Reshaping a nanobody against the lysozyme inhibitor LprI domain

The target was a bacterial lysozyme inhibitor LprI N-terminal domain-containing protein.

Target sequence: MFTPKRFALLALLGLPLATLQAAEPSFSCTKVEAGSIEALICQAPALAELDQKMSDIYQQASAKAANQHPPVLKAEQRGWIKGRNDCWKAADREQCVAESYRLRIAELQARYALLKGTGSVHFQCDGLPAKEVIVTYYPTEPGTLLAELADSVSLMYQQPAASGSKYQGRNESFWEHQGEATVVWGYGSPEMKCQAK

Starting nanobody, numbered sequentially along the chain: EVQLVESGGGLVQTGDSLRLSCAASGSTSKFLMMAWFRQAPGKQRELVARVYDNGLISYADFAKVRFTISRDTAKQTVYLQMSSLRPEDTAVYYCAVREGIYLYWGQGTQVTVSS

Computed backbone of the complex, before any changes:
């Protein structure tokens, strides 16, 4: 009476290789020029993730911009991409690209109110009732505010400060401490002294 | 998409009243500012009145006495009550809202005040 002893085949149960799903940017990586900023974004998962976030934020801004006059969003985005690609000149290209993405994401979030901002805060300047700066803060990274004076609006970015909250725009600055603010509106303009109402 | 629908315009006589209404819609929270502008033939568009989300209001000088702006924040609707209308008030009246840095405009409603 025979029972053949089966040699147990050691089945190497291959552990499933965890596929690292590299974040892919919003553009194809198969046709990027070697040494380009696009190639760097394709090679760096953190940059690819920032590009995906930018694409999402840009689409949200585009939905809001449908009745914008003049229609500036598309042209401004093309200009931003060109500026991002100038990071080839930077000593740390990866840092330059990452900062370009973070700043542009914050810019779009504030300009198009893609995040919930504060309510308006009204500052009366130089004791003059008609001289009013109106500010809305946004929880962007870096922090931002939109400031309005008369019919002009400025986007400003939070800056390091020893005290209070300092913000810098293109030609404007806003430095607030305990309900008082020092405001410069336009390059070379005199300071305004403002009080929260 | 931010959308604005004005109503309440029309032809009236000098001394009449009109109430303009503008319903604003979009994908996000309350608007920071809602306003009425007007543009008479051959003139630049000019502010009539605006109201901020905290209830603060400002008027153009010509509007201070005869016009009243109000808003219903829950409905995202802004109103312009116009009284003692004059022929020089004849214009297209535009609703506008601010969200973020940008103004968004309605199509306008015609107000015509005859002698």
């Amino acid at each position: 009476m025979f029972t053949p002893k089966r040699f147990a085949l050691l089945a190497l149960l291959g552990l499933p290789l965890a596929t690292l799903q590299a974040a892919e940017p919003s553009f194809s990586c198969t046709k990027v020029e070697a040494g380009s900023i696009e190639a760097l974004i394709c090679q760096a998962p953190a940059l690819a993730e920032l590009d995906q976030k930018m694409s999402d934020i840009y689409q949200q801004a585009s939905a809001k911009a449908a009745n914008q006059h003049p229609p500036v969003l598309k042209a401004e985005q093309r200009g931003w991409i060109k500026g991002r690609n100038d990071c080839w000149k930077a000593a740390d290209r990866e840092q330059c690209v990452a900062e370009s993405y973070r700043l542009r994401i914050a810019e779009l979030q504030a300009r198009y109110a893609l995040l919930k901002g504060t309510g308006s805060v009204h500052f009366q300047c130089d004791g003059l009732p008609a001289k009013e700066v109106i500010v809305t803060y946004y929880p962007t990274e870096p922090g931002t505010l939109l400031a309005e004076l008369a019919d002009s609006v400025s986007l400003m970015y939070q800056q390091p400060a020893a005290s209070g909250s300092k913000y810098q725009g293109r030609n404007e600055s806003f430095w607030e401490h305990q309900g008082e603010a020092t405001v410069v509106w336009g390059y070379g303009s005199p300071e305004m002294k403002c009080q929260a109402k | 998409e931010v959308q604005l629908v004005e109503s309440g315009g029309g032809l009236v006589q000098t001394g009449d009243s009109l109430r303009l209404s503008c319903a604003a819609s979009g994908s996000t929270s309350k608007f920071l500012m809602m306003a009425w502008f007007r543009q008479a033939p051959g003139k630049q568009r000019e502010l009539v009145a605006r109201v901020y989300d905290n209830g603060l209001i400002s008027y153009a000088d010509f509007a201070k006495v005869r016009f009243t702006i109000s808003r219903d924040t829950a409905k995202q609707t802004v109103y312009l009550q116009m009284s003692s209308l004059r022929p020089e008030d004849t214009a297209v009246y535009y609703c506008a809202v601010r969200e973020g840095i940008y103004l968004y405009w309605g199509q306008g409603t015609q107000v015509t005040v005859s002698s």

All structures and effects on binding here were computed, and none has been tested experimentally.

The first variant put tyrosine in place of the nanobody's Gly100, a CDR3 residue that grazed the target's Ala110, Arg111, Ala113, Tyr138 and Leu146. It showed greatly reduced predicted binding, and no reliable pose emerged. Glycine has no side chain, and the spot probably lacked room for a ring.

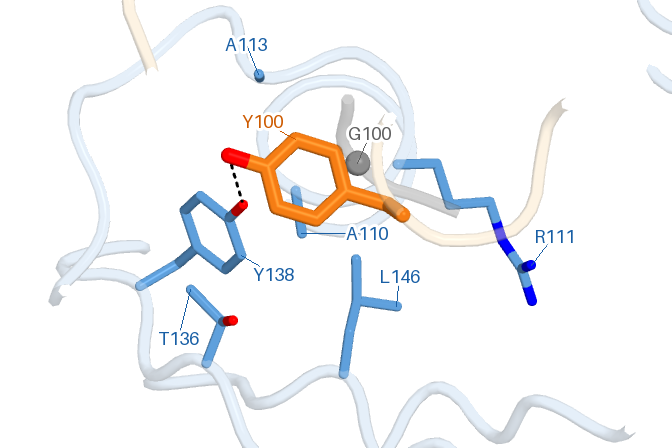
Tyrosine (orange) in place of Gly100 (gray), with target residues including Arg111, Tyr138 and Leu146 in blue. Throughout, dashed lines are the polar contacts of just the one model drawn; the text follows the consensus of the predictions, so the two can differ.

Next came alanine in place of Ile101, which made a backbone-to-backbone hydrogen bond with the target's Arg111 and packed against Arg111, Leu146 and Val153. This variant was predicted to associate far more readily and became the running best. Alanine kept the backbone bond and gave up only Val153, so the smaller side chain may have let CDR3 settle more comfortably.

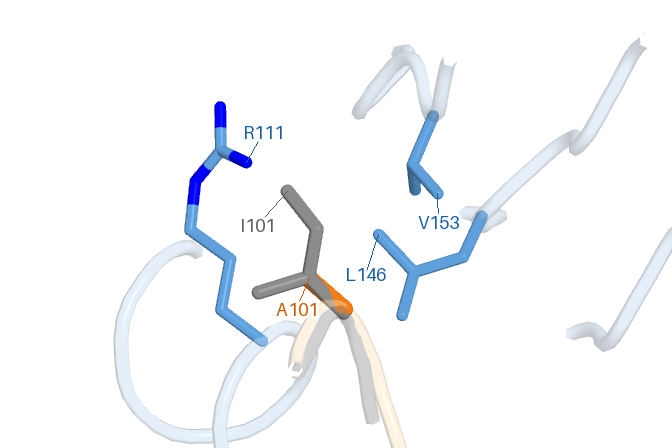
Alanine in place of Ile101, beside the target's Arg111, Leu146 and Val153.

One variant combined leucine in place of Asp53 with lysines in place of Ala101 and Tyr102. Asp53, in CDR2, had hydrogen-bonded to the target's Ser120 and His122; both CDR3 residues had leaned on its Arg111. Predicted binding worsened sharply, leaving no dependable pose. Positive charges near Arg111 could have been responsible, as could the lost hydrogen bonds.

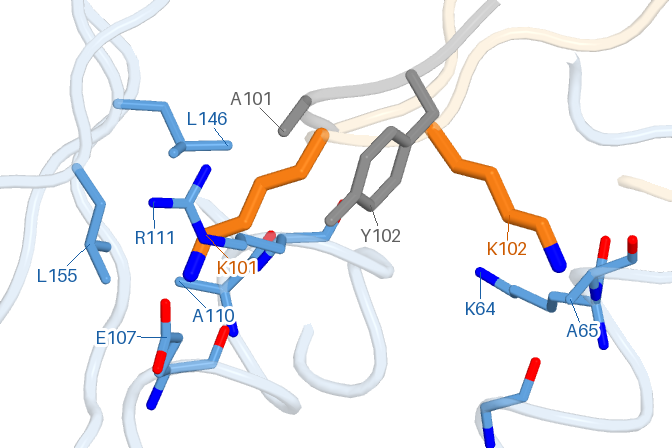
Lysines in place of Ala101 and Tyr102, laid onto the earlier design's pose near the target's Glu107, Arg111 and Leu146.

In CDR1, leucine went in place of Ser29, which brushed the target's Lys116. Relative to the running best, modeled binding was about the same. Leucine packed against the target's Ala113 and Lys116, but CDR2 contacts reshuffled, perhaps offsetting the benefit.

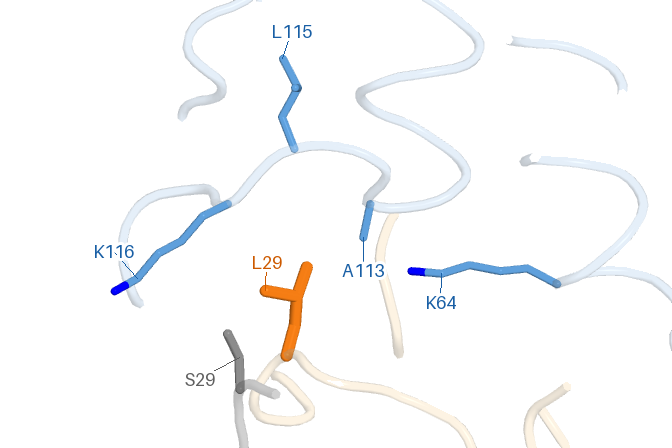
Leucine in place of Ser29, near the target's Ala113, Leu115 and Lys116.

Phenylalanine in place of Tyr52 was paired with arginine in place of Tyr102. Tyr52, in CDR2, had packed on the target's His122 and Ile134 and hydrogen-bonded to Glu148; Tyr102 had rested on its Gln68, Val72, Arg111 and Tyr112. I read the prediction as a large loss, with no trustworthy pose. Either the missing hydroxyl or the new charge beside Arg111 might explain it.

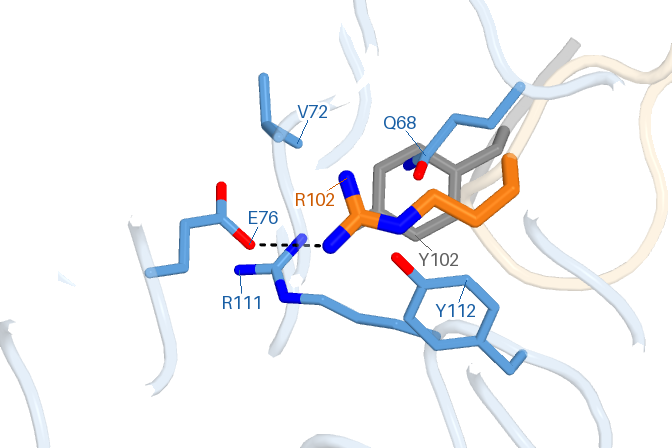
Arginine in place of Tyr102, among the target's Gln68, Val72, Arg111 and Tyr112.

Another variant had histidine in place of Leu32, which barely met the target, and glutamate in place of Arg98, which formed a salt bridge with the target's Glu148. It showed essentially unchanged predicted binding. His32 remained peripheral, and Glu98 put like charges together. New hydrogen bonds from the nanobody's Thr28 to the target's Lys64 and Ala113 may have compensated.

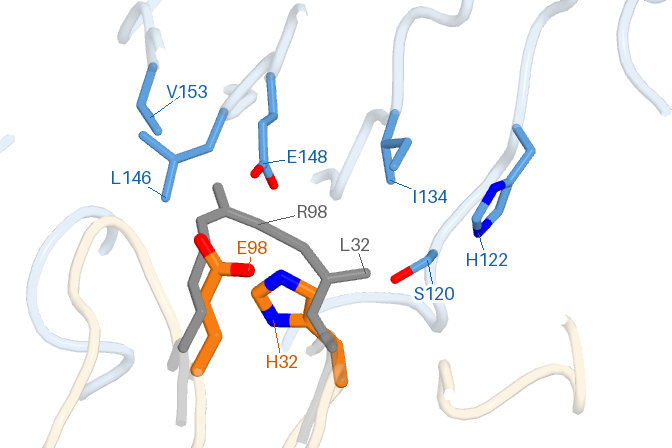
Glutamate in place of Arg98 and histidine in place of Leu32, near the target's Ser120, Ile134 and Glu148.

Arginines then went in place of Tyr52 and Glu99, with phenylalanine in place of Leu56. Tyr52 had bonded to the target's Glu148, Glu99 had formed a salt bridge with its Lys64, and Leu56 had skimmed its Glu132. The variant was predicted to associate less readily than the running best. Arg52 paired with Glu148, but Phe56 found no steady partner and Arg99 faced Lys64, a plausible source of repulsion.

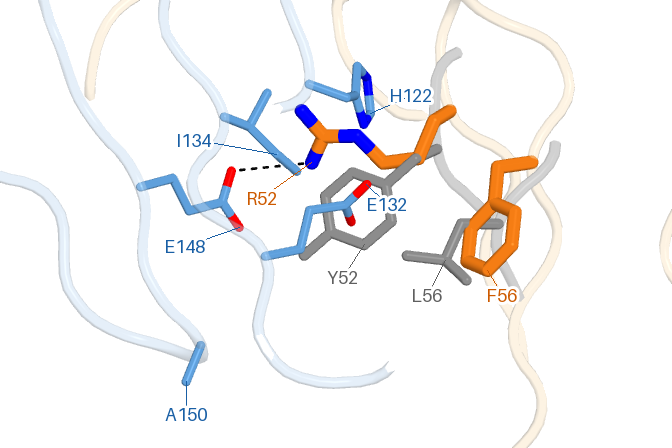
Arginine in place of Tyr52 and phenylalanine in place of Leu56, near the target's His122, Ile134 and Glu148.

The next swaps were serine in place of Asn54, tyrosine in place of Leu56 and leucine in place of Glu99. The old residues had, respectively, hydrogen-bonded to the target's His122, skimmed its Glu132 and paired with its Lys64. Predicted binding improved, and all three were carried forward. Ser54 kept the hydrogen bond, Tyr56 packed on His122, and Leu99 lay against the target's Lys64 and Ala113. Added packing probably helped, though no single swap could be credited.

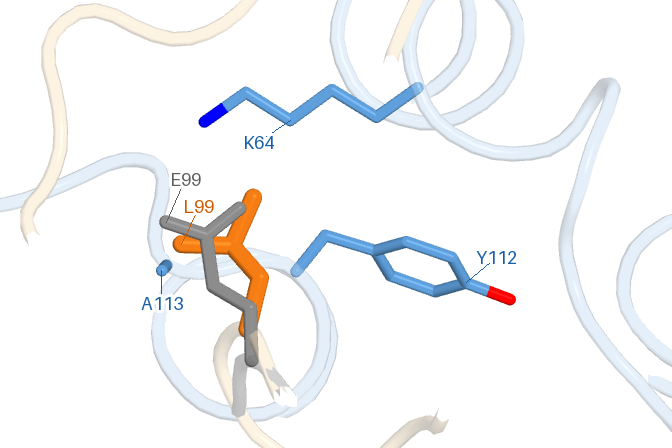
Leucine in place of Glu99, beside the target's Lys64, Tyr112 and Ala113.

Asparagine in place of Ser29, by now hydrogen-bonded to the backbone of the target's Ala113, came with glutamate in place of the lightly touching Gly100. Relative to the running best, modeled binding was worse. Asn29 lost that bond, Glu100 pressed on the target's Tyr112, and the pose shifted, again suggesting little room at position 100.

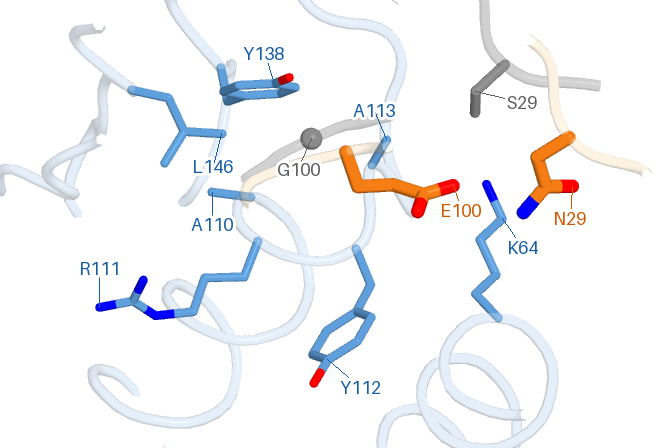
Glutamate in place of Gly100 and asparagine in place of Ser29, near the target's Lys64, Tyr112 and Ala113.

Leucine was tried alone in place of Tyr52, which touched the target's His122, Ile134 and Glu148. To my eye, the prediction was a major loss. Leucine retained only Ile134, suggesting that the site wanted a polar group as well as greasy bulk.

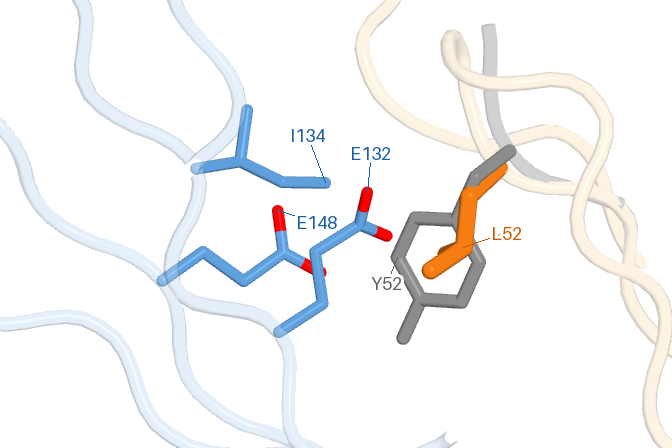
Leucine in place of Tyr52 near the target's Glu132, Ile134 and Glu148, with the old binder laid onto the new pose.

Phenylalanine went in place of Ser29, the hydrogen-bond partner of the target's Ala113. The variant showed improved predicted binding and became the running best. The ring packed against the target's Ala113, Leu115 and Lys116. Leucine had not packed on Leu115, so broader coverage of this loop likely mattered.

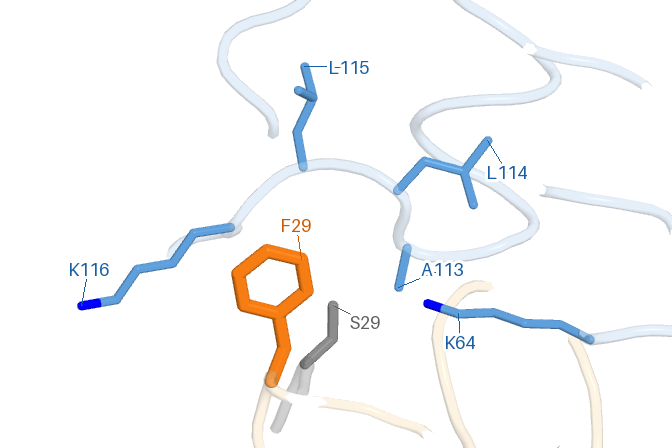
Phenylalanine in place of Ser29, beside the target's Ala113, Leu115 and Lys116.

Isoleucine in place of Leu32, now resting on the target's Thr136, was combined with tyrosine in place of Ser58, which had no lasting contact. The variant was predicted to associate more readily, and both swaps stayed. Ile32 kept Thr136, while Tyr58 packed against and hydrogen-bonded to the target's His122 and Glu132. That new CDR2 foothold seemed the likelier cause, but the swaps were never separated.

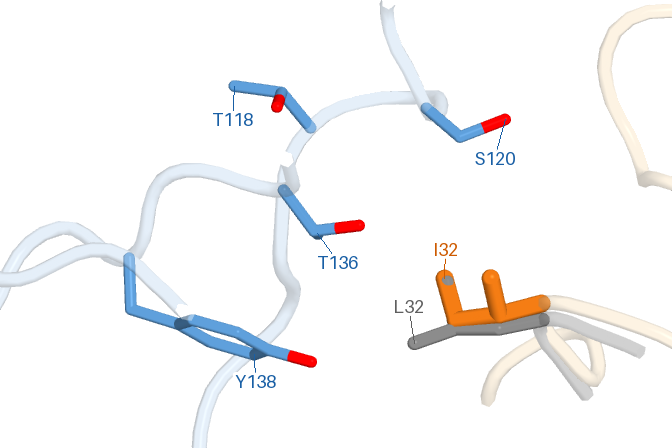
Isoleucine in place of Leu32, near the target's Ser120, Thr136 and Tyr138.

Then came alanine in place of Ser54, which hydrogen-bonded to the target's His122, and phenylalanine in place of Tyr102, which packed on its Arg111 and Tyr112. Predicted binding held. Ala54 lost the bond, while Phe102 kept the packing and added the target's Gln68. Neither hydroxyl appeared essential.

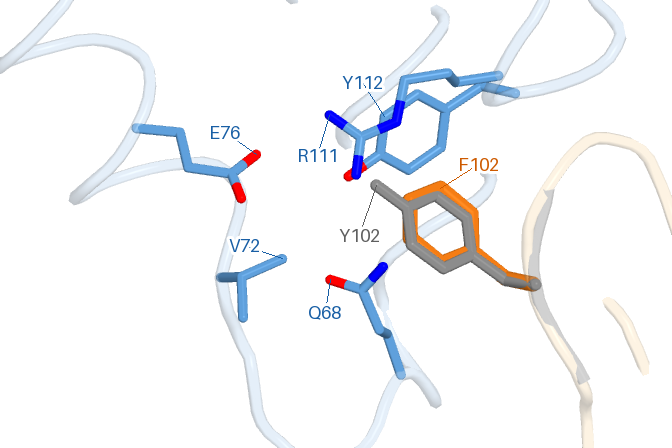
Phenylalanine in place of Tyr102, among the target's Gln68, Arg111 and Tyr112.

Isoleucine in place of Leu99, which lay on the target's Lys64 and Ala113, accompanied tyrosine in place of Gly100, still barely in contact. Relative to the running best, modeled binding was far worse, with no convincing pose. Tyr100 had done the same alone, making it the likelier culprit.

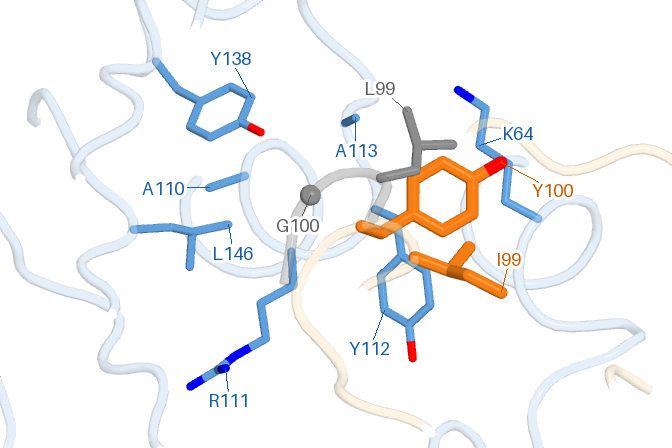
Tyrosine in place of Gly100 and isoleucine in place of Leu99, near the target's Lys64, Arg111 and Tyr138.

Another variant placed isoleucine in place of Tyr56, which packed on the target's His122 and Lys197, and aspartate in place of Leu99, the neighbor of its Lys64. I read the prediction as a non-event. Ile56 kept His122, and Asp99 formed a salt bridge with Lys64, which apparently could accept either an opposite charge or packing along its carbon chain.

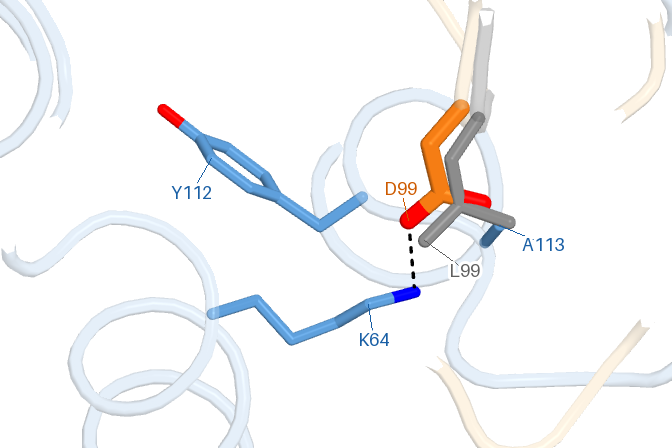
Aspartate in place of Leu99, beside the target's Lys64, Tyr112 and Ala113.

Threonine went in place of Tyr52, still spanning the target's His122, Ile134 and Glu148. The variant showed reduced predicted binding. Threonine packed on and hydrogen-bonded to His122, perhaps why it cost less than leucine had, but it no longer reached the other two.

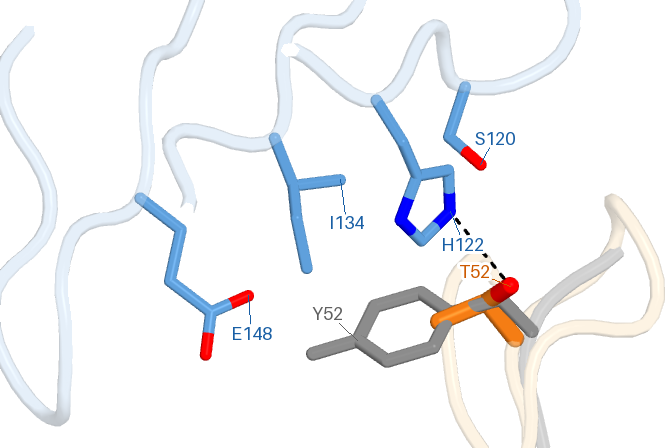
Threonine in place of Tyr52, near the target's His122, Ile134 and Glu148.

Glycine in place of Lys30 and threonine in place of Ile57 changed residues that had no steady hold on the target. The variant was predicted to associate about as readily as the running best. The new residues made no steady contact either, which probably explained the indifference.

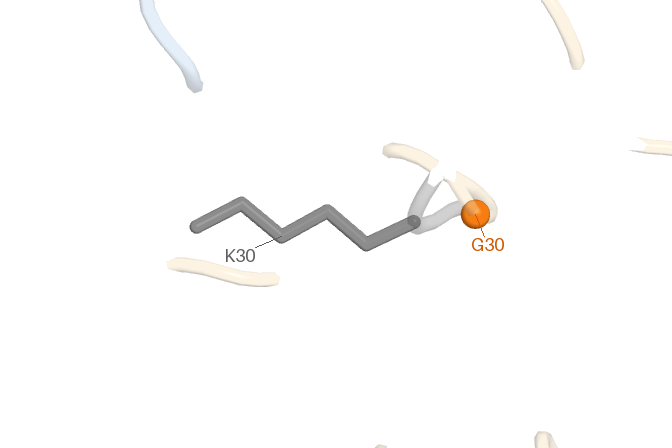
Glycine in place of Lys30, with no target residue close enough to draw.

Tyrosine in place of Leu99 was paired with isoleucine in place of Tyr102. The old residues had covered the target's Lys64 and Ala113, and its Arg111 and Tyr112, respectively. Predicted binding worsened. Tyr99 added Tyr112, but Ile102 let go of Arg111 and the nanobody's Phe29 left Ala113. Crowding at 99 or the missing ring at 102 could have been to blame.

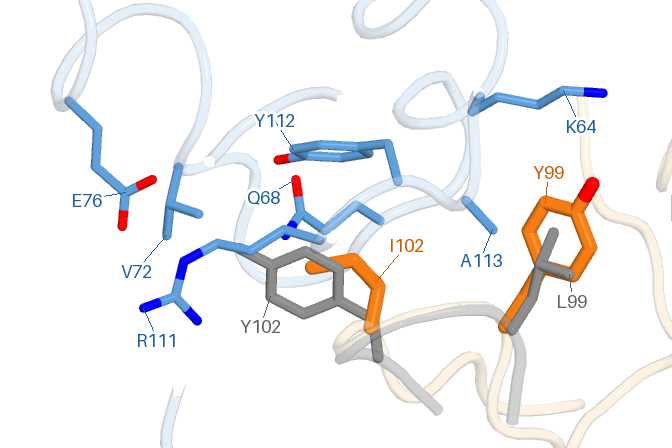
Tyrosine in place of Leu99 and isoleucine in place of Tyr102, near the target's Lys64, Arg111 and Tyr112.

The best design overall carried Phe29, Ile32, Ser54, Tyr56, Tyr58, Leu99 and Ala101. It was predicted to bind far better than the starting nanobody, with a confidently modeled interface.

Final sequence: EVQLVESGGGLVQTGDSLRLSCAASGSTFKFIMMAWFRQAPGKQRELVARVYDSGYIYYADFAKVRFTISRDTAKQTVYLQMSSLRPEDTAVYYCAVRLGAYLYWGQGTQVTVSS

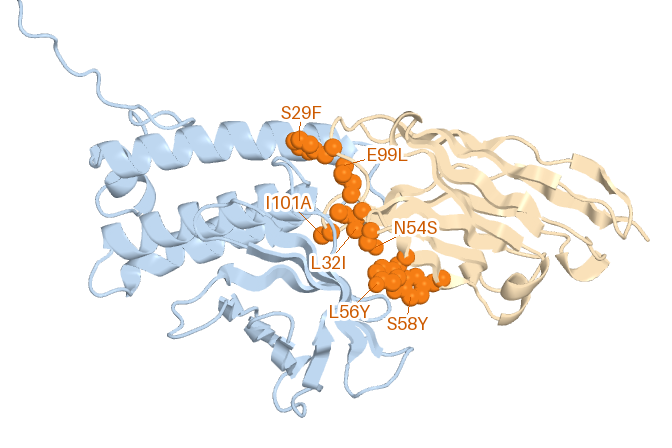
The final complex, with the target pale blue, the nanobody pale orange and side chains that differ from the start as orange spheres.

The predictions favored a compact CDR3 tip against this target: glycine at nanobody position 100 and alanine at 101, its backbone bonded to the target's Arg111. They favored an aromatic ring at 102 against the target's Arg111 and Tyr112, and leucine or an acidic residue at 99 beside its Lys64. On the target's strands, they favored tyrosine at nanobody position 52, bridging His122, Ile134 and Glu148, with Tyr58 reaching His122 and Glu132 as part of an improving pair. In CDR1, they favored phenylalanine at 29, covering the target's loop from Ala113 to Lys116.

The modeled outcomes argued against bulk at nanobody position 100, against replacing Tyr52 and, less firmly because those swaps came in combinations, against positive charges at 99, 101 or 102 near the target's Lys64 and Arg111.